# Reading a Greasy Ridge: An Antibody Against a Microviridae Nonstructural Protein

How does an antibody hold a surface that is mostly greasy, yet interrupted by charges and exposed backbone? Nonpolar side chains want close, water-excluding contact. Backbone groups want hydrogen-bond partners, and any charge buried without a partner costs energy. A good binder must satisfy all three demands at once.

The target is a nonstructural protein from an unclassified Microviridae, and the sequence shown may be only one domain of it. The binder is an antibody Fv, with heavy chain HC and light chain LC, each numbered sequentially from its first residue.

Target sequence: MIYKIYSIFDAKVEAYLAPIFLRSHGEAIRSFEGAALDEKSQFHRNAEDYTLFHLGEFDDSTALFQMEMIPVPLAKAHEVLARQASAA

Starting binder: VH: QVQLVQSGAEVKKPGSSVKVSCRASGGSFRNSVISWVRQAPGQGLEWMGGINPKYGIIHYAQKFQGRVTITADASTSTAYMELSSLRSEDTAVYYCARSKIIKGKGKPLTLISIDYWGQGTLVTVSS VL: AIRMTQSPSSVSASVGDRVTITCRASQSIYSYLAWYQQKPGKAPKLLIYSADTLQSGVPSRFSGSGSGTDFTLTISSLQPEDFATYYCQQYLTTPWTFGPGTKVDIK

A model of the two together, with the target as the first chain:
């Protein structure tokens, strides 16, 4: 099985959060959007600071990684909130 | 001043291999992505693959997977591209290309796209 | 892979004309779009990166715009040295991909 590796960049700390392993970009984006829309979360309160990235892949049959040459952005929390505001 | 100097033109027979070198000077080799891009006569640009030399991370375009090998030697600031099982349709100019990795304050790592190109290496495959 | 298209494939223009070239990506590339100029027998030259940022040393008559999937390169007043082929390229994700090119010829 190939897992995809994701993290969230925090612009105020200038660092990536601990990575998570999911099966698809769609799953990662939906999870991030849910977190950004959660009024209790830091991704909602400080949405301008958070960006979701794809980092690479992990093959659980070999324990080998294939990393991106640099992290690839997938979504920004501020843009998620802006889309919700437009739809409401 | 950044320069990328490539090895000279080559004439090859079908079924053989070619290895093109690209020596970088005047910039940070380790803080760049080095790409290989080819252009067949009268045709457009085709990205073949690239390497981040700092971490040894290599990506290939699927079309070339299994035939292309990209390597780098940080001690000489030189990247290499080897293309095997050559066919006449591999006749092209092969460019190495540098993309600078930028770390801005409060921002993730980003690339400037390809800001420097080598002079190109003509590889002619004739039967 | 992200497919890139360009329009038009060629244009004949006179010195002083405004030339507009468009580029479309098959999915959003945000602003990870570059434009290159290539003259016969020469390596490509970077004109624009980040969709709208002019590379150092490039004349101000060149400008770029767009985000997401639709992008434009504009030459506000064509000069004799601008007759070349222009390529767009996405660099969001590998494999990096180029548009097929737009040839700008003298009329």

The structures and the binding outcomes here are all computed; no measured affinity supports any of them.

On the target, Phe9, Phe53, Met67, Met69, Ile70, Val72, Pro73 and Leu74 supply most of the greasy surface, while Glu14, Glu68 and Lys76 bring charge. Each step below mutates the incumbent, the best design so far.

## LC Tyr30 to Phe

LC Tyr30 sits in CDR-L1, where its side chain hydrogen-bonds to the backbone of target Leu74. The mutation removes only the hydroxyl. Would LC Tyr30 to Phe be considered an affinity-maturing change?

Prediction: Yes, it is expected to mature affinity, and Phe30 joins the incumbent. The hydrogen bond goes, but the ring now packs against target Leu74. A likely reason is that a purely nonpolar ring suits a greasy neighbour.

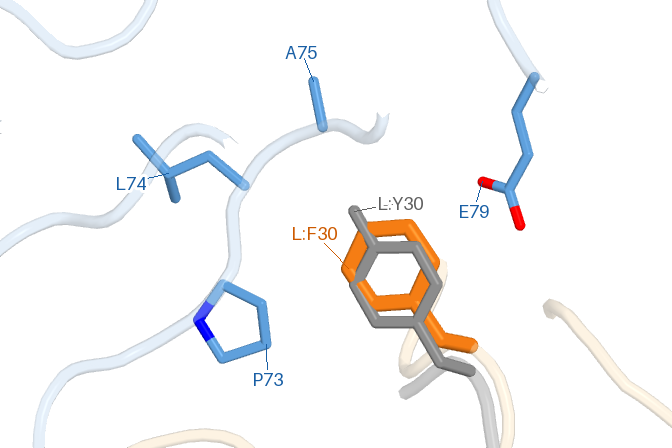
LC Tyr30 to Phe beside target Pro73, Leu74, Ala75 and Glu79, with the old side chain gray, the new one orange and the target blue. Throughout, dashed lines are the polar contacts of just the one model drawn; some don't hold up in repeat predictions, and the text doesn't count them.

## HC Lys107 to Phe, LC Leu92 to Tyr

HC Lys107, in CDR-H3, makes only marginal contact with target Phe9. LC Leu92, in CDR-L3, packs against target Val72 and Pro73. Predict the outcome of this pair on complex formation with the target.

Prediction: Complex formation is predicted to be disfavoured, so the incumbent stays. Phe107 reaches target Thr51, Phe53 and Lys76, and Tyr92 adds a side-chain hydrogen bond to the backbone of Pro73. Against that, HC Gly106 loses its backbone hydrogen bond to target Glu14, and LC Phe30 loses its packing on Leu74. The pair alone cannot say which mutation is responsible.

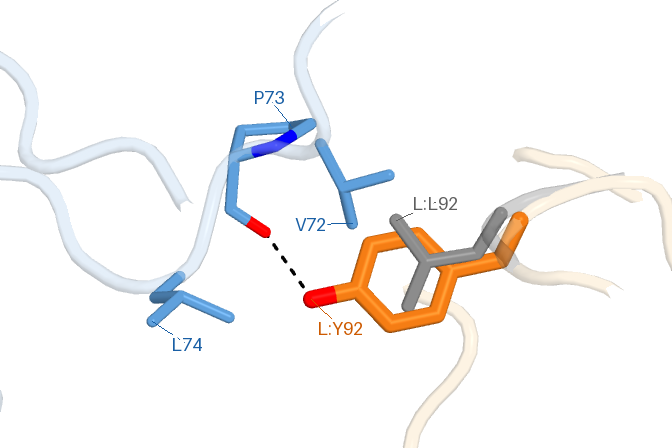
LC Leu92 to Tyr beside target Val72, Pro73 and Leu74.

## HC Lys107 to Phe

Now the heavy-chain mutation is tried by itself, again replacing a lysine that scarcely meets target Phe9. Does HC Lys107 to Phe bring about stronger binding than the incumbent's?

Prediction: No, binding is expected to weaken, and Lys107 stays. Phe107 packs on target Phe9, Thr51, Phe53 and Pro73, yet the Gly106 hydrogen bond to Glu14 is lost again, and HC Pro108 trades Phe53 for Tyr16. Perhaps the bulky ring disturbs its neighbours in the loop; new contacts are not automatically a net gain.

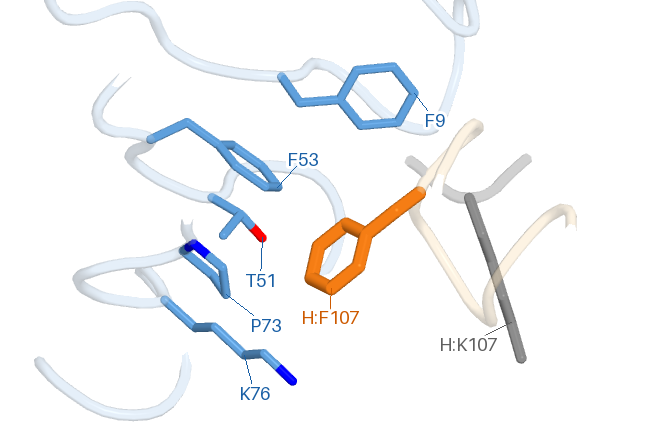
HC Lys107 to Phe beside target Phe9, Thr51, Phe53, Pro73 and Lys76.

## HC Lys107 to Arg, HC Thr110 to Ser, HC Leu111 to Trp, LC Leu92 to Ser

Three of these lie in CDR-H3: Lys107 grazes target Phe9, Thr110 grazes Ile70, and Leu111 packs on Ile70. LC Leu92 still covers Val72 and Pro73. Would this quartet be considered an affinity-maturing change?

Prediction: No, it is expected to erode affinity, and none of the four is kept. Arg107 still only grazes Phe9, Ser110 and Trp111 have no steady target contact, and Ser92 keeps Pro73 but drops Val72. Less greasy coverage is a plausible cause, though the four cannot be separated.

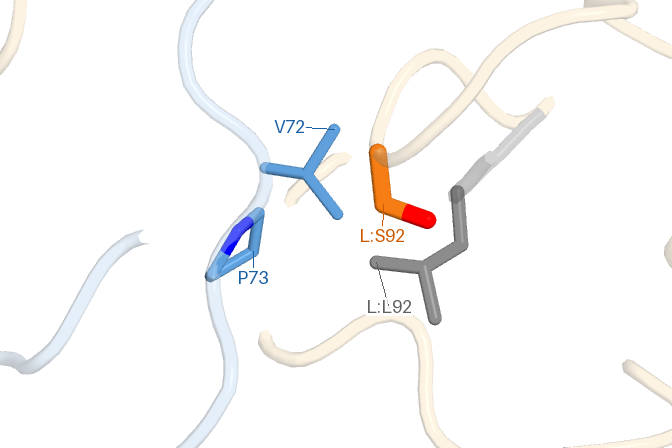
LC Leu92 to Ser beside target Val72 and Pro73.

## HC Ile58 to Thr, LC Leu92 to Tyr

HC Ile58, in CDR-H2, uses its backbone to hydrogen-bond with target Gln66. LC Leu92 packs on target Val72 and Pro73. Predict the outcome of this pair on complex formation.

Prediction: Complex formation is predicted to be favoured, and both mutations enter the incumbent. Thr58 keeps the backbone hydrogen bond. Tyr92 keeps both packing contacts and adds a side-chain hydrogen bond to the backbone of Pro73. That combination of ring and polar group probably helps, but Thr58 may contribute too.

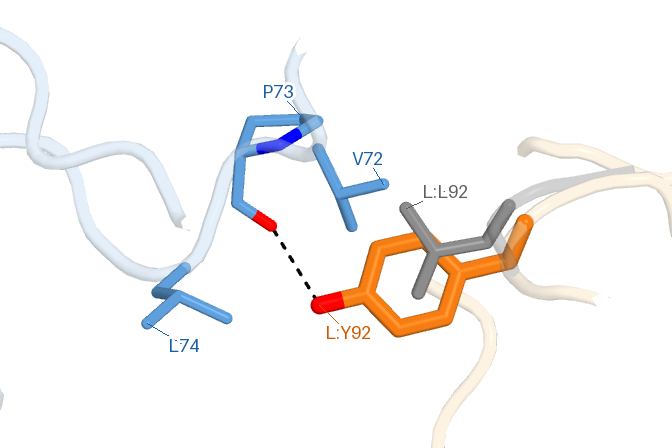
LC Leu92 to Tyr beside target Val72, Pro73 and Leu74.

## HC Ile51 to Glu, HC Ile101 to Ser, LC Tyr32 to Arg, LC Tyr92 to Val

HC Ile51 (CDR-H2) lies at the edge of target Met69, and HC Ile101 (CDR-H3) packs on Ile70. LC Tyr32 (CDR-L1) packs on Pro73, where LC Tyr92 both packs and hydrogen-bonds. Does this set bring about stronger binding than the incumbent's?

Prediction: No, binding is expected to weaken by a wide margin, and the incumbent stands. Arg32 gains a hydrogen bond to the backbone of target Pro71, but Ser101 loses Ile70, and Val92 loses both Val72 and its hydrogen bond. The set probably puts too much polarity, and too little greasy surface, against this ridge.

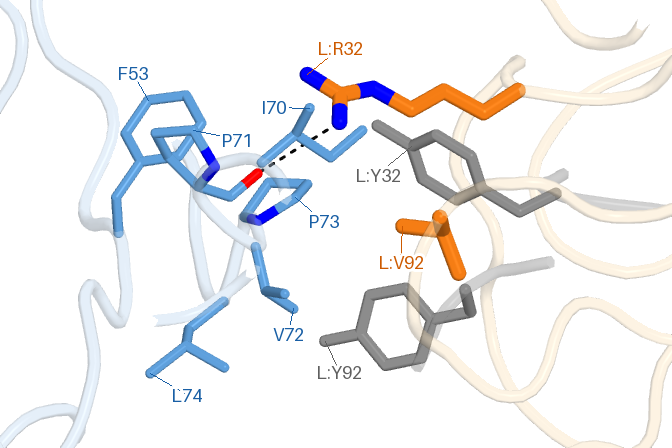
LC Tyr92 to Val and LC Tyr32 to Arg beside target Phe53, Ile70, Pro71, Val72, Pro73 and Leu74.

## HC Leu109 to Tyr

HC Leu109, in CDR-H3, has only slight contact with target Tyr16 and Ile70. Would HC Leu109 to Tyr be considered an affinity-maturing change?

Prediction: No, affinity is expected to stay roughly flat, so Leu109 remains. Tyr109 does pack on Ile70, and the contacts do not explain why this brings no benefit.

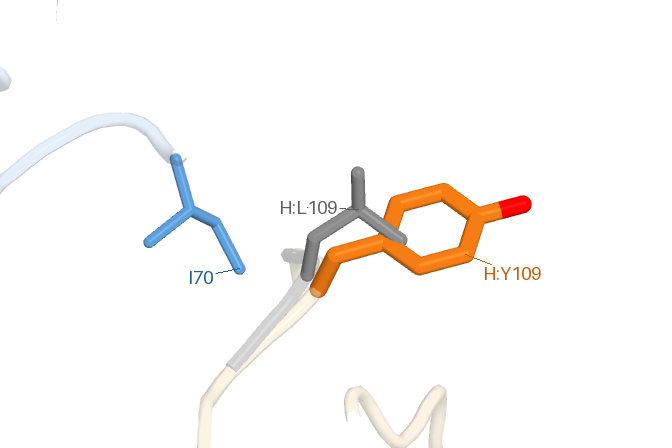
HC Leu109 to Tyr beside target Ile70.

## HC Val33 to Ile, HC Lys107 to Phe, HC Leu109 to Tyr, LC Thr94 to Ser

HC Val33 (CDR-H1) packs on target Met69. HC Lys107 and HC Leu109 make only marginal contacts, as does LC Thr94 (CDR-L3), near Met69. Predict the outcome of this quartet on complex formation.

Prediction: Complex formation is predicted to be favoured, and all four mutations are carried forward. Ile33 touches Met69 and Ile70. Phe107 packs on Phe53, Pro73 and Lys76, while Tyr109 packs on Ile70 and Pro71 and hydrogen-bonds to the backbone of Pro71. Ser94 has no steady contact. The broader greasy and aromatic cover may work cooperatively, since Phe107 and Tyr109 did not help singly in earlier incumbents.

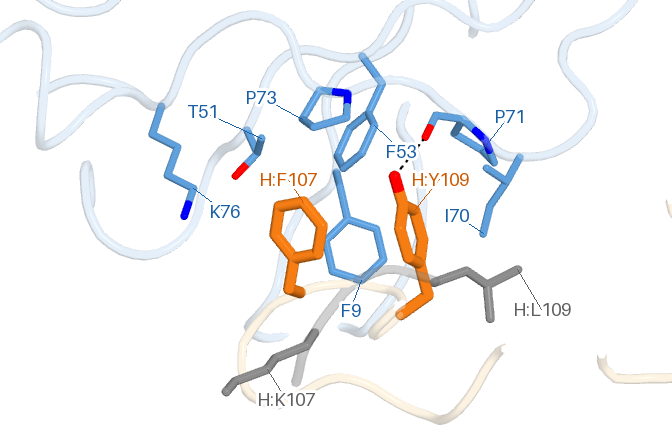
HC Leu109 to Tyr and HC Lys107 to Phe beside target Phe9, Thr51, Phe53, Ile70, Pro71, Pro73 and Lys76.

## HC His59 to Tyr, LC Phe30 to Tyr

HC His59, in CDR-H2, hydrogen-bonds to target Gln66 and to the backbone of Met67, and packs on Glu68 and Met69. LC Phe30 now only skims Pro73 and Leu74. Does this pair bring about stronger binding than the incumbent's?

Prediction: No, binding is expected to weaken greatly, and both residues stay as they were. Tyr59 packs on Gln66 and Met69 but makes neither hydrogen bond. Tyr30 recovers its bond to the backbone of Leu74. Lost polar pairing at 59 is a reasonable suspect, though not an isolated one.

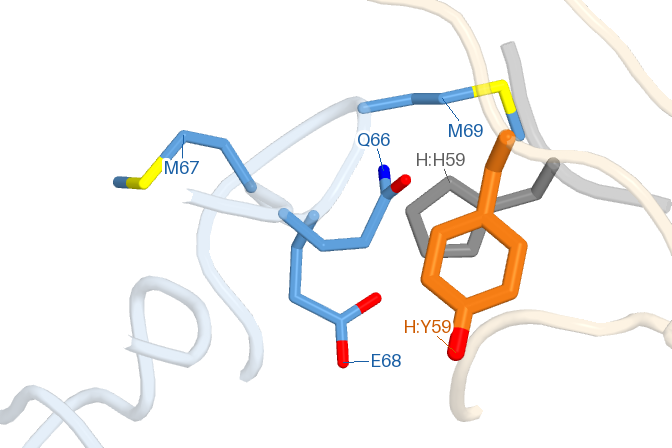
HC His59 to Tyr beside target Gln66, Met67, Glu68 and Met69.

## HC Thr58 to Val, HC Ile101 to Leu, HC Phe107 to Leu, HC Tyr109 to Ala

The backbone of HC Thr58 bonds to target Gln66, and HC Ile101 packs on Ile70. HC Phe107 covers Phe53, Pro73 and Lys76; HC Tyr109 covers Ile70 and Pro71 and bonds to the latter's backbone. Would this quartet be considered an affinity-maturing change?

Prediction: No, it is expected to erode affinity, and the incumbent holds. Leu101 keeps Ile70, but Val58 loses its hydrogen bond, and Leu107 and Ala109 retain only marginal contacts. The smaller, non-aromatic side chains probably leave surface uncovered.

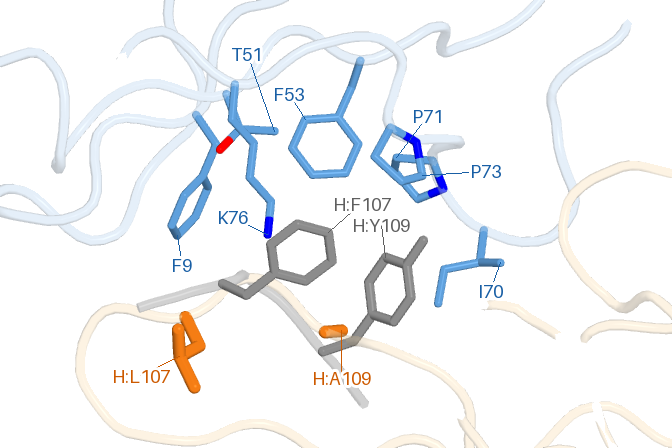
HC Phe107 to Leu and HC Tyr109 to Ala beside target Phe9, Thr51, Phe53, Ile70, Pro71, Pro73 and Lys76.

## HC Ile51 to Val, LC Tyr92 to Gln

HC Ile51 sits at the margin of target Met69. LC Tyr92 packs on Val72 and Pro73 and bonds to the Pro73 backbone. Predict the outcome of this pair on complex formation.

Prediction: Complex formation is predicted to be strongly disfavoured, and neither mutation is kept. Gln92 preserves the hydrogen bond but not the packing, and the salt bridge from HC Lys103 to target Glu14 disappears. The hydrogen bond at 92 may not be enough without the ring, although Val51 shares the result.

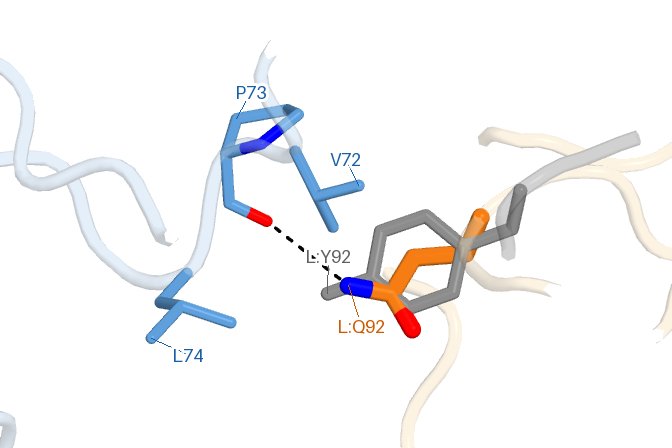
LC Tyr92 to Gln beside target Val72, Pro73 and Leu74.

## HC His59 to Val, HC Ile101 to Met, HC Tyr109 to Val, LC Phe30 to Met

His59 offers its two hydrogen bonds, Ile101 packs on target Ile70, Tyr109 grips Ile70 and Pro71, and LC Phe30 skims Pro73 and Leu74. Does this set bring about stronger binding than the incumbent's?

Prediction: No, binding is expected to weaken by a large margin, so all four are dropped. Val59 touches only Met69, Met101 has no steady contact, Val109 keeps Ile70 alone, and Met30 merely grazes Pro73. Valine's side chain cannot hydrogen-bond, which likely hurts at 59 and 109.

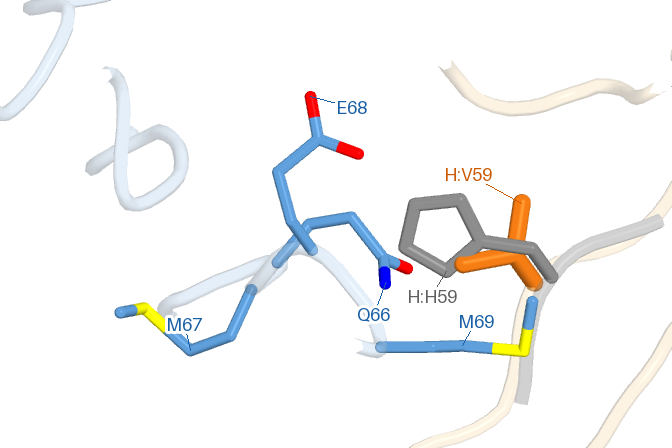
HC His59 to Val beside target Gln66, Met67, Glu68 and Met69.

## HC Tyr109 to Val

Here position 109 is tested alone. HC Tyr109 packs on target Ile70 and Pro71 and hydrogen-bonds to the backbone of Pro71. Would HC Tyr109 to Val be considered an affinity-maturing change?

Prediction: No, it is expected to erode affinity, and Tyr109 stays. Val109 still packs on Ile70, but both Pro71 contacts vanish, and HC Phe107 loses Pro73. With no other mutation present, the loss points to the tyrosine itself, probably its ring and hydroxyl together.

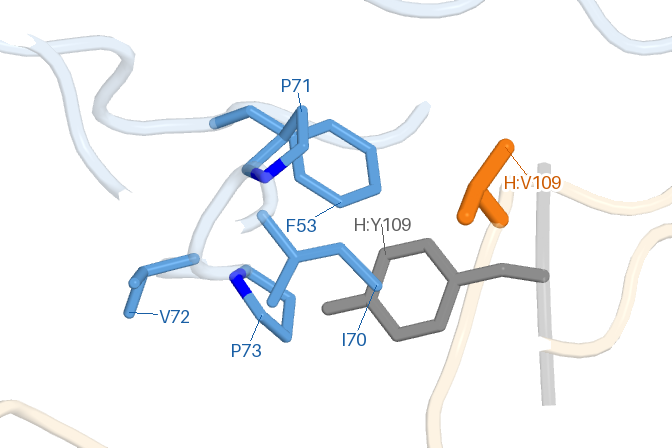
HC Tyr109 to Val beside target Phe53, Ile70, Pro71, Val72 and Pro73.

## HC Ile33 to Val, HC Tyr109 to Glu, LC Asp52 to Ser, LC Tyr92 to Leu

HC Ile33 packs on target Met69 and Ile70, HC Tyr109 holds Ile70 and Pro71, and LC Tyr92 holds Val72 and Pro73. LC Asp52, in CDR-L2, has no steady contact. Predict the outcome of this quartet on complex formation.

Prediction: Complex formation is predicted to be disfavoured, and the incumbent remains. Val33 keeps only Met69, Glu109 only Ile70, and Leu92 only Val72; Ser52 still touches nothing steadily. A negative charge at 109 is a likely poor match for greasy Ile70, but the blame is shared.

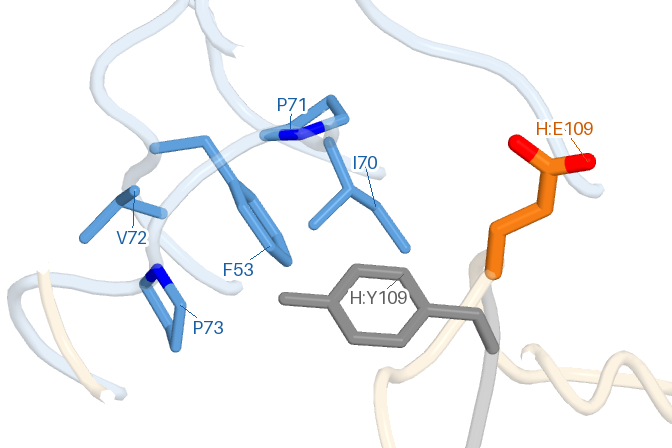
HC Tyr109 to Glu beside target Phe53, Ile70, Pro71, Val72 and Pro73.

## HC Ile33 to Tyr, HC His59 to Ser, HC Pro108 to Ala, HC Tyr109 to Ile

Ile33 packs on target Met69 and Ile70, His59 bonds to Gln66 and Met67, Pro108 packs on Phe9, Tyr16 and Phe53, and Tyr109 holds Ile70 and Pro71. Does this set bring about stronger binding than the incumbent's?

Prediction: No, binding is expected to weaken drastically, and nothing is carried forward. The model cannot place the mutated residues reliably against the target, so there are no new contacts from which to argue a cause.

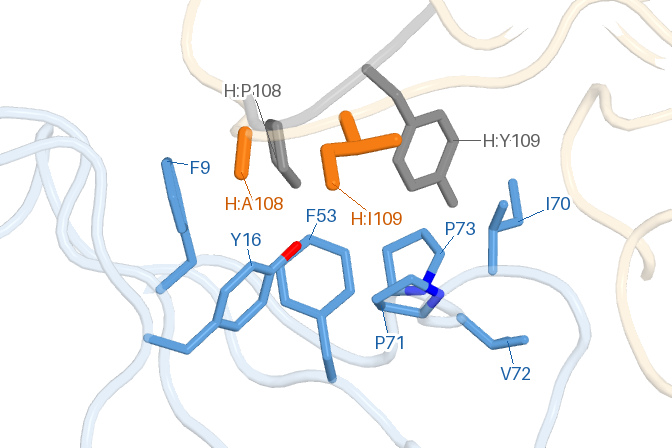
HC Tyr109 to Ile and HC Pro108 to Ala beside target Phe9, Tyr16, Phe53, Ile70, Pro71, Val72 and Pro73.

## HC Phe107 to Ala, LC Phe30 to Thr, LC Tyr92 to Ala, LC Thr93 to Asn

HC Phe107 covers target Phe53, Pro73 and Lys76, and LC Tyr92 covers Val72 and Pro73. LC Phe30 only skims the surface, and LC Thr93 (CDR-L3) has no steady contact. Would this quartet be considered an affinity-maturing change?

Prediction: No, it is expected to erode affinity severely, and the incumbent is unchanged. Ala107, Ala92 and Asn93 barely meet the target, and Thr30 does not meet it steadily. Trading two large rings for alanines probably strips away much of the greasy contact.

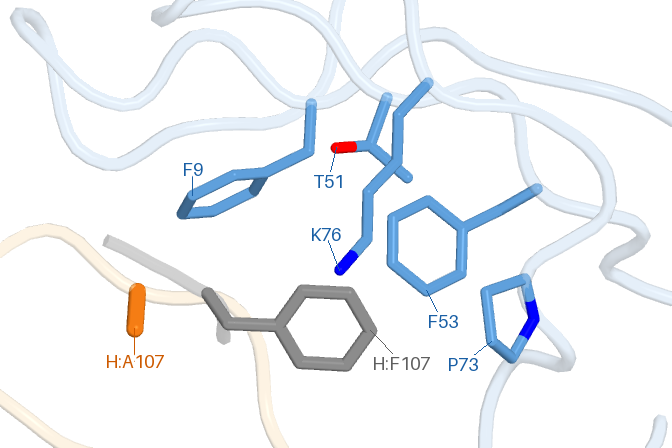
HC Phe107 to Ala beside target Phe9, Thr51, Phe53, Pro73 and Lys76.

## HC Gly50 to Ser, HC His59 to Asn

HC Gly50, in CDR-H2, just reaches target Met69. HC His59 makes its hydrogen bonds to Gln66 and the Met67 backbone, and packs on Glu68 and Met69. Predict the outcome of this pair on complex formation.

Prediction: Complex formation is predicted to be disfavoured, and both original residues stay. Ser50 packs on Met69, and Asn59 keeps the bond to Met67 but loses Gln66 and Glu68. Asparagine, smaller than histidine, perhaps cannot cover the same ground, though Ser50 may also matter.

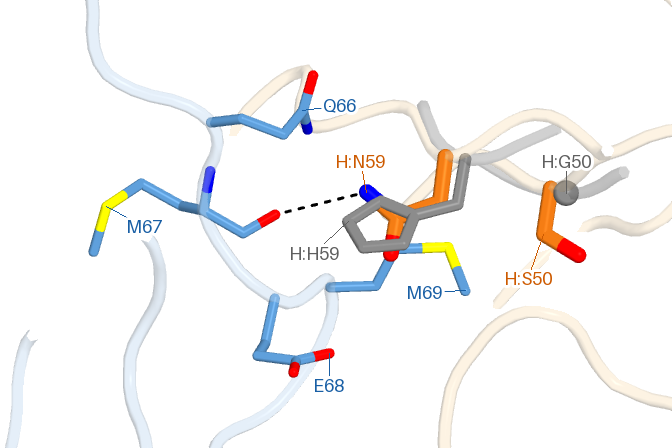
HC His59 to Asn and HC Gly50 to Ser beside target Gln66, Met67, Glu68 and Met69.

## The Final Incumbent

The overall best is the design that gained HC Ile33, Phe107 and Tyr109 with LC Ser94, on top of HC Thr58, LC Phe30 and LC Tyr92. It is predicted to bind far better than the start.

Final binder: VH: QVQLVQSGAEVKKPGSSVKVSCRASGGSFRNSIISWVRQAPGQGLEWMGGINPKYGITHYAQKFQGRVTITADASTSTAYMELSSLRSEDTAVYYCARSKIIKGKGFPYTLISIDYWGQGTLVTVSS VL: AIRMTQSPSSVSASVGDRVTITCRASQSIFSYLAWYQQKPGKAPKLLIYSADTLQSGVPSRFSGSGSGTDFTLTISSLQPEDFATYYCQQYYTSPWTFGPGTKVDIK

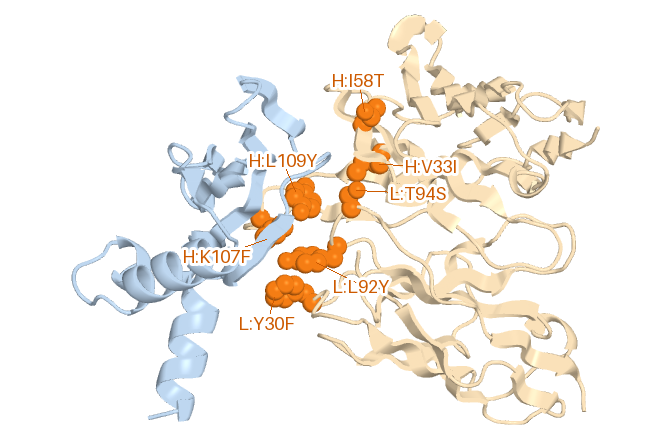
The whole final complex, with the target pale blue, the binder pale orange, and side chains that differ from the start as orange spheres.

## What This Target Wants from a Binder

The predictions favor broad greasy contact, with polar groups placed where the target's backbone can use them. Position 109 of HC gives the clearest lesson: in the final setting, Tyr outperforms Val in a direct test, and it meets both Ile70 and the Pro71 backbone. Yet Tyr109 gave no gain in an earlier setting, so context matters.

The same holds for HC 107. Phe is disfavoured alone but belongs to the favoured quartet, and later groups containing Leu or Ala there fare worse. LC 92 appears to want Tyr, for packing on Val72 and Pro73 plus a hydrogen bond; Ser, Val, Gln, Leu and Ala all appear in losing groups, never alone. At LC 30, Phe beats Tyr in a direct test.

HC His59 is best left in place: Tyr, Val, Ser and Asn all sit in losing groups, each with fewer hydrogen bonds or no reliable placement. HC Ile33 and Ile101 suit the Met69 and Ile70 patch, though neither is isolated. HC Lys103 pairs with Glu14, a sensible use of charge.

What should be avoided? Small side chains where rings cover the ridge, acidic groups against its greasy parts, and the assumption that more contacts must mean tighter predicted binding.